Researcher: What is the target, and where is the site?

Modeller: It is CutA, a divalent-cation tolerance protein from Hyphomicrobiales. The site spans helices and neighbouring loops, mixing hydrophobic side chains with charged ones.

Researcher: The target sequence is: MELMQDESPDRLVCVQVTYADAKLARAVAKEIVEKRLAACVHQVRISSTYVWEGKVEEEAEHLLTAKTTMLRARDLETFIRANHPYDEPEFLVLPADAASEGYAKWVRESVA

The starting binder, a nanobody, is: EVQLVESGGGLVQAGGSLRLSCVASGIISDDNFMAWYRQPPGNERDWVATIYEETILYADSVKGRFTVSRDNAKNTLYLQMNSLEPEDTATYYCWDKKYKIWGQGTLVTVSS

Backbone model:
Amino acid sequence: MELMQDESPDRLVCVQVTYADAKLARAVAKEIVEKRLAACVHQVRISSTYVWEGKVEEEAEHLLTAKTTMLRARDLETFIRANHPYDEPEFLVLPADAASEGYAKWVRESVA
Amino acid sequence: EVQLVESGGGLVQAGGSLRLSCVASGIISDDNFMAWYRQPPGNERDWVATIYEETILYADSVKGRFTVSRDNAKNTLYLQMNSLEPEDTATYYCWDKKYKIWGQGTLVTVSS
Repeated sequence: MELMQDESPDRLVCVQVTYADAKLARAVAKEIVEKRLAACVHQVRISSTYVWEGKVEEEAEHLLTAKTTMLRARDLETFIRANHPYDEPEFLVLPADAASEGYAKWVRESVA
Repeated sequence: EVQLVESGGGLVQAGGSLRLSCVASGIISDDNFMAWYRQPPGNERDWVATIYEETILYADSVKGRFTVSRDNAKNTLYLQMNSLEPEDTATYYCWDKKYKIWGQGTLVTVSS
């Protein structure tokens, strides 16, 4: 198990972003991997609850969780902002405290 | 204030081709995120393709058959549709994120 340093550019991170349309989410996930912005992207159908215009709303969405490095997360943010229907899409970076050594190596090599 | 007007729809036999146009009444450039969507009869609006700068993404069901292009001098987005199938029958809509507007749609009917 490798313990990650807080500010290292090669620290592993998970990036979360959501899309309303499943087909667009899938196309974005493929492009993210093809452009080497992430090693892997998970797509999960989710139910979102939030307040919008004074009312509690409930919507089905598609969550992408991308496995990448802190440095590539900056490039991924640029890509997502440019390729997202929303002005302010959900974009959350979740740094890893630790990862197995083989997995960390694979992620770093995949986005090098 | 800005409007998008789609045209080029019509009736075509399976295997045929159509080119759709989306003319904007305002200036568009490479940094306009634009998209094509379609709504099959009795179904919800589905994503077809997006374009932003040099990046074009396609839904799996149309990849290889549809091509998006943009002529900024004419403020026009195009959708070239080849090898049309009956399941491509839908009203096709253009979307522009910068202006936050939809066009009124153009109907494409593909007969077998």

Modeller: Numbering runs sequentially along each chain, without an antibody scheme, and every substitution is in the binder. All structures and binding outcomes here are computed, not measured.

Researcher: Does Glu54→Asp weaken binding?

Modeller: No, predicted binding is about unchanged. Neither residue makes steady contact with the target from this CDR2 position, so shortening the side chain while keeping its charge plausibly matters little. The starting design remains the incumbent, our best so far.

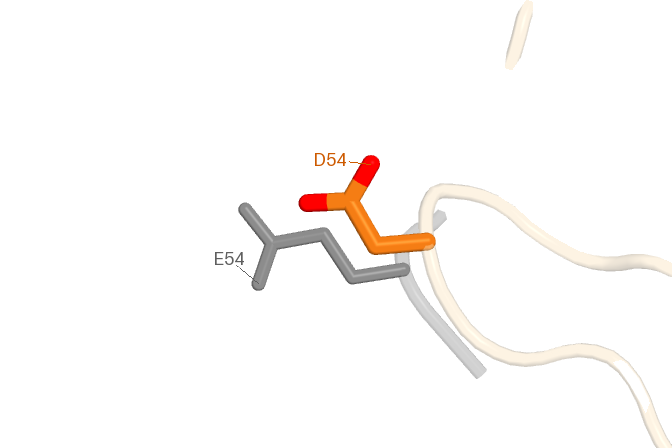
Glu54→Asp, with the old side chain gray and the new orange; target residues, otherwise blue, are too distant to draw. The close-ups each come from a single predicted structure, whose polar contacts are dashed; only those that persist from model to model count as bonds in the text.

Researcher: What would you expect from Phe33→Tyr with Leu57→Phe?

Modeller: Expect roughly unchanged binding. In CDR1, Tyr33 rests against target Asn83, His84 and Pro85, just as phenylalanine does. In CDR2, Leu57 meets target Val28 and Glu31, and the larger Phe57 also reaches Ala27, Phe79 and Asn83. The wider contact brings no net gain, so neither substitution is kept.

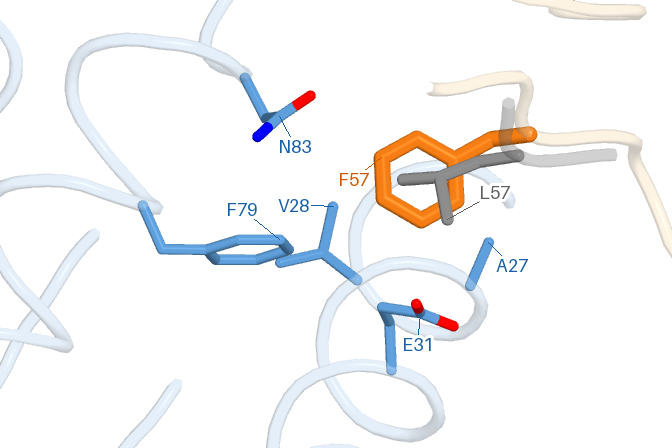
Leu57→Phe beside target Ala27, Val28, Glu31, Phe79 and Asn83.

Researcher: What is your verdict on Leu57→Phe alone: help, hindrance or neither?

Modeller: A large predicted hindrance. Leucine's fit against target Val28 and Glu31 gives way to a complex with no reliable arrangement. Comparison with the previous round suggests that Tyr33 compensates for the ring at 57, though the contacts don't show how.

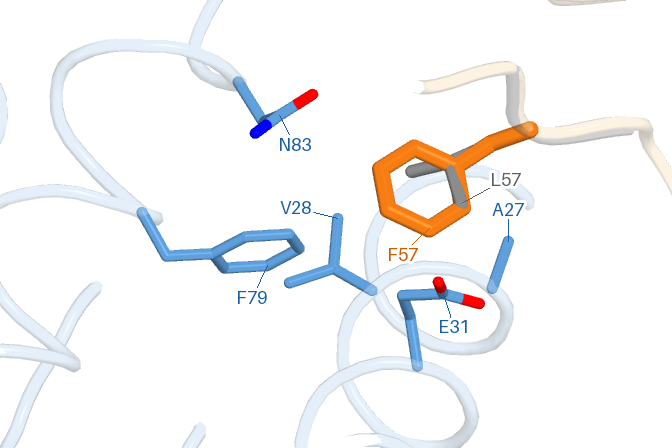
Leu57→Phe laid onto the incumbent's pose, beside target Ala27, Val28, Glu31, Phe79 and Asn83.

Researcher: Does the variant with Phe33→Tyr and Leu57→Asn hold the target more tightly?

Modeller: Seemingly not; its predicted grip loosens. Its placement is too uncertain to assign new contacts. Asparagine is near leucine in size but polar, so it may be a poor partner for target Val28, although this pair doesn't isolate its effect.

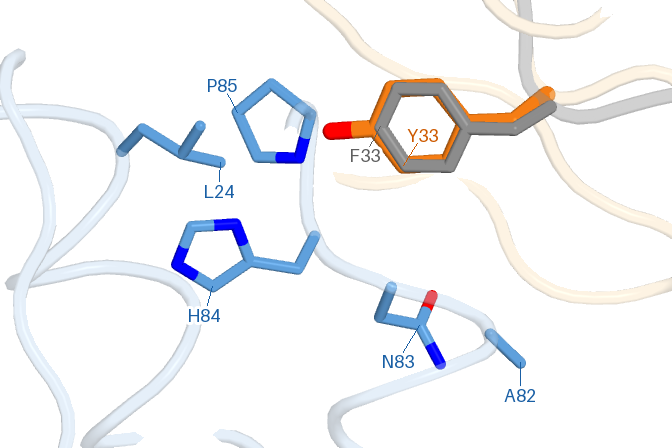
Phe33→Tyr beside target Leu24, Ala82, Asn83, His84 and Pro85.

Researcher: Does Leu57→Asp make it a weaker binder?

Modeller: Yes, much weaker in the prediction, with no dependable binding geometry. Aspartate would put a negative charge where leucine touches the target's hydrophobic Val28 and acidic Glu31. Repulsion and the cost of stripping water from that charge are both plausible causes.

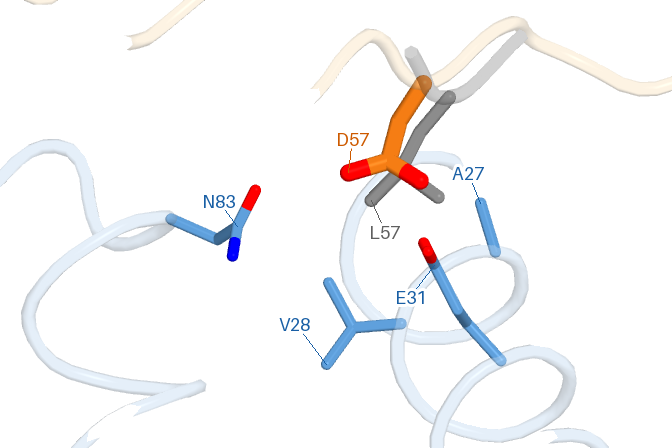
Leu57→Asp beside target Ala27, Val28, Glu31 and Asn83.

Researcher: What should I expect from Thr55→Tyr with Leu57→Phe?

Modeller: Expect far weaker binding. Thr55, in CDR2, only grazes target Glu31, Lys35, Phe79 and Asn83, and the variant cannot be placed reliably. Phe57 alone already fares badly, so we learn only that Tyr55 doesn't rescue it.

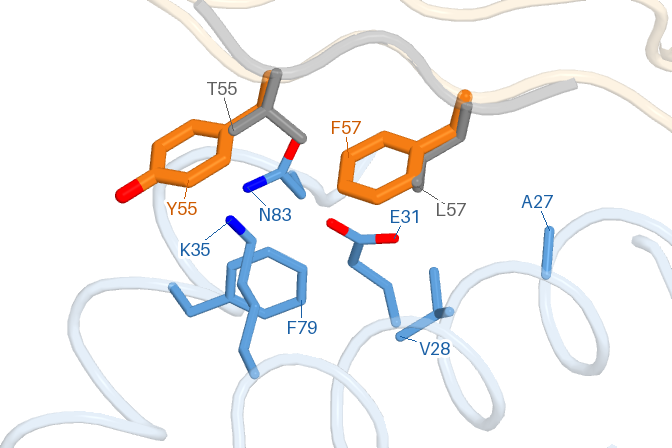
Thr55→Tyr and Leu57→Phe laid onto the incumbent's pose, near target Val28, Glu31, Lys35, Phe79 and Asn83.

Researcher: Is Thr50→Val with Tyr58→Ser a help, a hindrance or neither?

Modeller: A hindrance, as modelled. In CDR2, Thr50 brushes target Leu24 and Tyr58 brushes target Ala27; their replacements' contacts are uncertain. Such light touches explain little. Losing the aromatic ring might unsettle the binder's local structure, but the two effects cannot be separated.

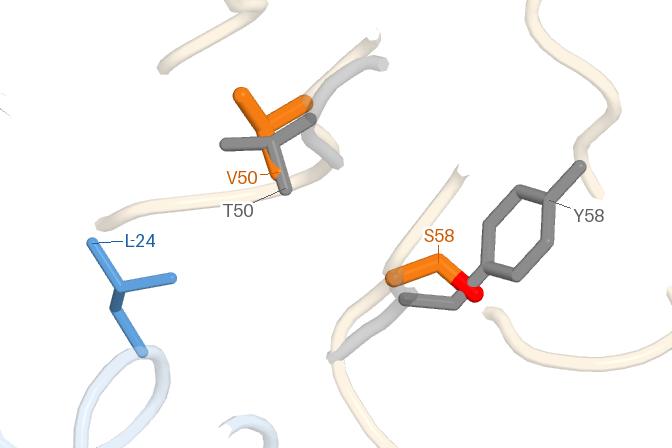
Thr50→Val and Tyr58→Ser with target Leu24.

Researcher: Does the Lys97→Leu variant hold on more tightly?

Modeller: Seemingly not; its computed grip loosens greatly. Lys97, in CDR3, hydrogen-bonds to the backbone of target Arg81, His84 and Tyr86, and lies against His84 and Pro85. Leucine's side chain cannot donate hydrogen bonds, which may be why the variant finds no convincing placement.

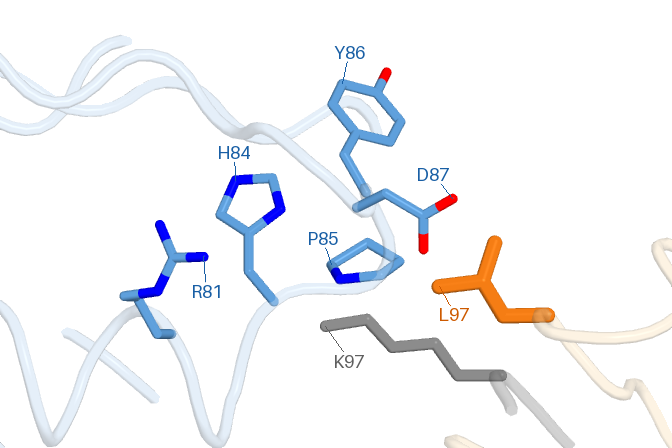
Lys97→Leu beside target Arg81, His84, Pro85, Tyr86 and Asp87.

Researcher: Does Phe33→Tyr with Leu57→Ala weaken binding?

Modeller: Yes, predicted binding is far weaker, and the new contacts are unresolved. Alanine is probably too short to replace leucine against target Val28 and Glu31. With Tyr33 held constant, phenylalanine at 57 outperforms both asparagine and alanine, suggesting that hydrophobic bulk matters there.

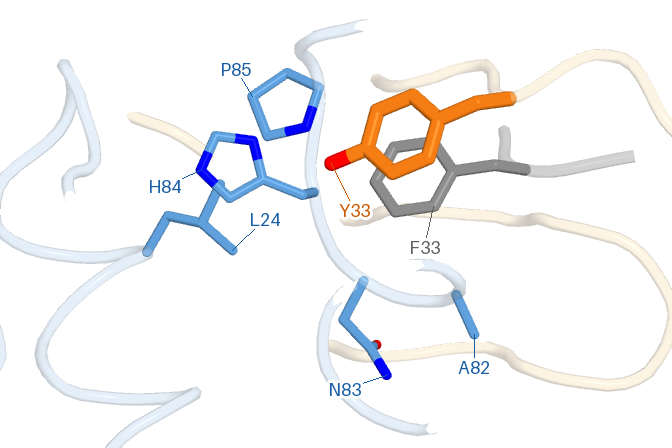
Phe33→Tyr with target Leu24, Ala82, Asn83, His84 and Pro85.

Researcher: What would you expect from Glu54→Asp with Ile56→Pro?

Modeller: Expect about the same binding. Neither CDR2 position steadily touches the target, before or after. Elsewhere, binder Lys97 gains contact with target Asp87, while binder Leu57 loses target Val28. Proline's rigid backbone seems tolerated, but the starting design stays the incumbent.

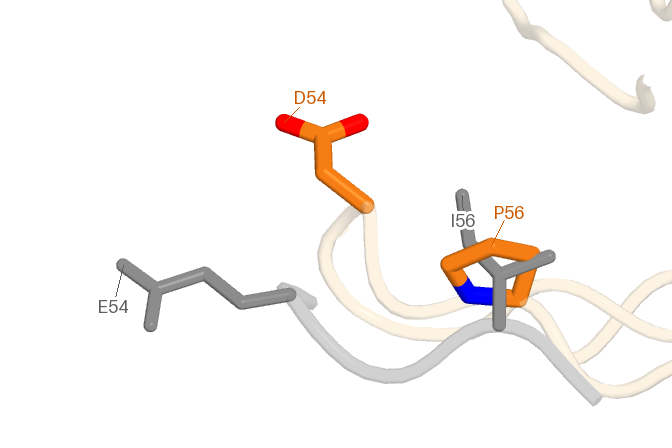
Glu54→Asp and Ile56→Pro, with no target residue close enough to draw.

Researcher: Your verdict on Thr50→Met with Ala59→Gln?

Modeller: A predicted help. Where Thr50 only skims target Leu24, the longer, flexible methionine settles against target Asn83. Ala59 has no steady partner, whereas Gln59 lies against target Lys23 and hydrogen-bonds to it. Both CDR2 substitutions seem to bridge gaps, so neither earns sole credit. This variant becomes the incumbent.

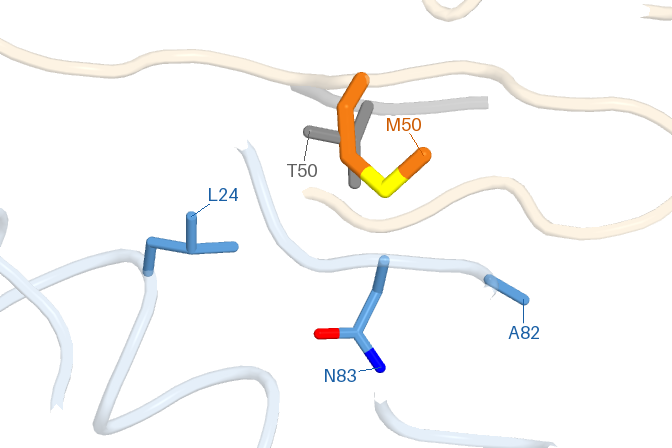
Thr50→Met beside target Leu24, Ala82 and Asn83.

Researcher: Does adding Leu57→Tyr tighten its hold?

Modeller: Seemingly not; the modelled hold is far looser. The incumbent's Leu57 rests on target Glu31, while the tyrosine variant has no trustworthy position on the target. As with phenylalanine, a rigid ring may fit poorly here while the binder retains Phe33. Leucine stays.

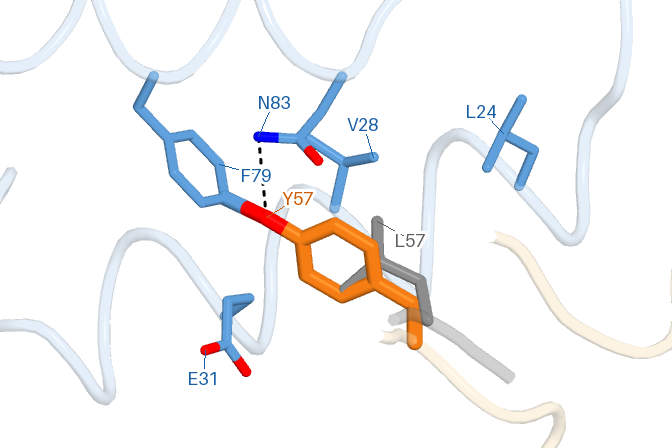
Leu57→Tyr beside target Leu24, Val28, Glu31, Phe79 and Asn83.

Researcher: Does Glu53→Gln with Glu54→Asp make a weaker binder?

Modeller: No, a stronger one in the prediction, and both carry forward. Neither CDR2 position has steady target contact before or after, and binder Asp60 loses its packing against target Arg26, so contacts don't explain the gain. Removing a negative charge might help, since Glu54→Asp alone is neutral in the starting design, but Gln53 isn't tested separately.

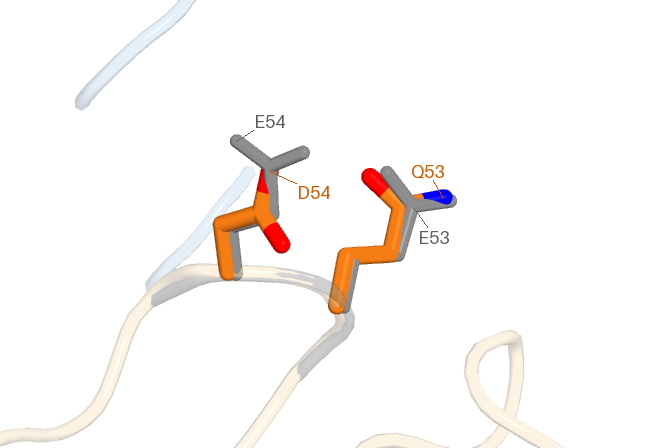
Glu53→Gln and Glu54→Asp, with no target residue near enough to show.

Researcher: What should I expect from Trp95→Leu with Lys97→His?

Modeller: Expect weaker binding. In CDR3, Trp95 leans on target Pro85, a contact leucine loses. His97 still touches Pro85 but lacks lysine's hydrogen bonds to the target backbone at His84 and Tyr86, perhaps for want of reach. Binder Lys100 also loses its salt bridge to target Asp87, and binder Trp47 its backbone hydrogen bond to target Asp21. New contacts, from binder Tyr37 to target Asp21 and binder Met50 to target Leu24, apparently don't compensate. The incumbent stands.

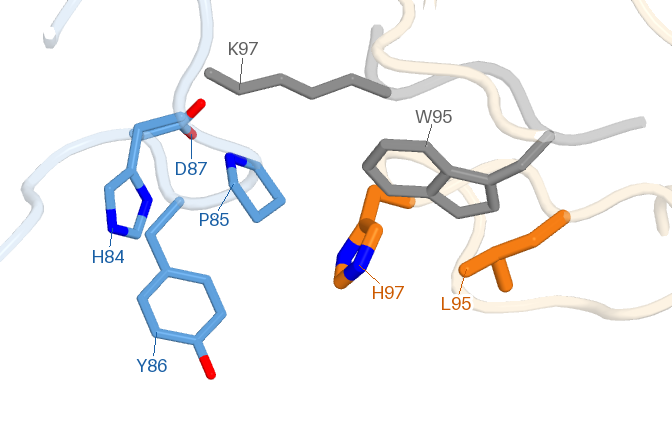
Trp95→Leu and Lys97→His beside target His84, Pro85, Tyr86 and Asp87.

Researcher: Would Met50→Thr with Gln59→Ala help, hinder or do neither?

Modeller: It is predicted to hinder greatly. Methionine's contact with target Asn83 gives way to threonine's faint touch on target Leu24. Alanine scarcely reaches target Lys23, and the hydrogen bond disappears. This reversal supports keeping the longer pair, without telling us which matters more.

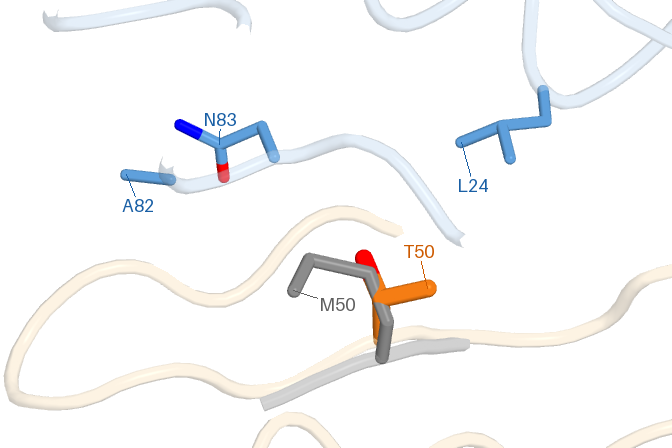
Met50→Thr beside target Leu24, Ala82 and Asn83.

Researcher: Does the Phe33→His variant grip more tightly?

Modeller: Seemingly yes; predicted binding improves, making it the incumbent. Phenylalanine touches target Asn83, His84 and Pro85, whereas histidine keeps only Asn83. A smaller, polar ring may suit that amide's surroundings, though the contacts alone don't account for the improvement.

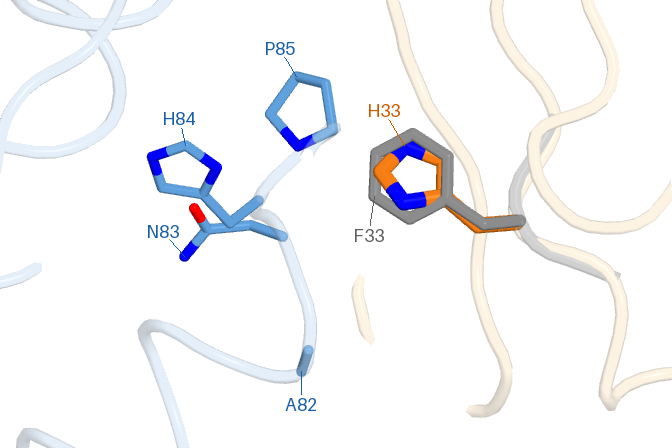
Phe33→His beside target Ala82, Asn83, His84 and Pro85.

Researcher: Which design is best overall?

Modeller: That one, carrying Phe33→His, Thr50→Met, Glu53→Gln, Glu54→Asp and Ala59→Gln. It is predicted to bind far better than the start, with a confidently modelled interface.

Its sequence is: EVQLVESGGGLVQAGGSLRLSCVASGIISDDNHMAWYRQPPGNERDWVAMIYQDTILYQDSVKGRFTVSRDNAKNTLYLQMNSLEPEDTATYYCWDKKYKIWGQGTLVTVSS

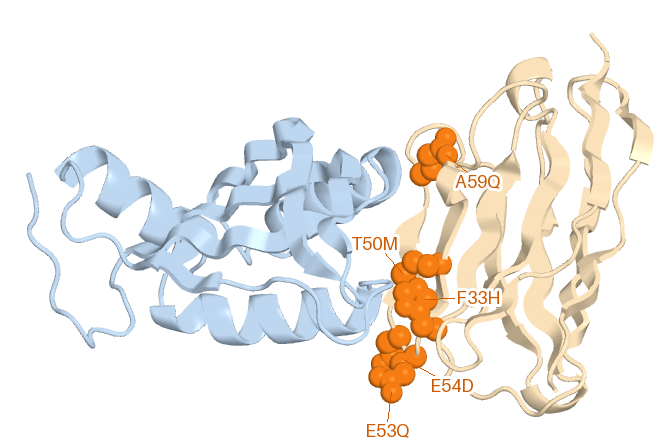
The final complex, with the target pale blue, the binder pale orange and side chains that differ from the start as orange spheres.

Researcher: What does this target want from a binder?

Modeller: At the target's His84 to Asp87 loop, the predictions favor Lys97 donating hydrogen bonds to the backbone, accompanied by Trp95 against target Pro85 and Lys100 pairing with target Asp87. Around target Asn83, they favor the binder's polar His33 ring, flexible Met50 and medium-sized, hydrophobic Leu57. They also favor Gln59, which reaches target Lys23, in combination with Met50, and the noncontacting pair Gln53 and Asp54.

In the framework, Trp47 covers target Asp21, Lys23, Leu24 and Ala27. Acidic Asp46 forms a salt bridge with target Lys23, as Asp60 does with target Arg26 and Lys30, though no round substitutes these three binder residues.

The predictions argue against replacing Lys97, shortening positions 50 and 59 together, or combining Val50 with Ser58. At 57, they disfavor small, polar or acidic side chains, and tolerate an aromatic ring only as phenylalanine paired with Tyr33.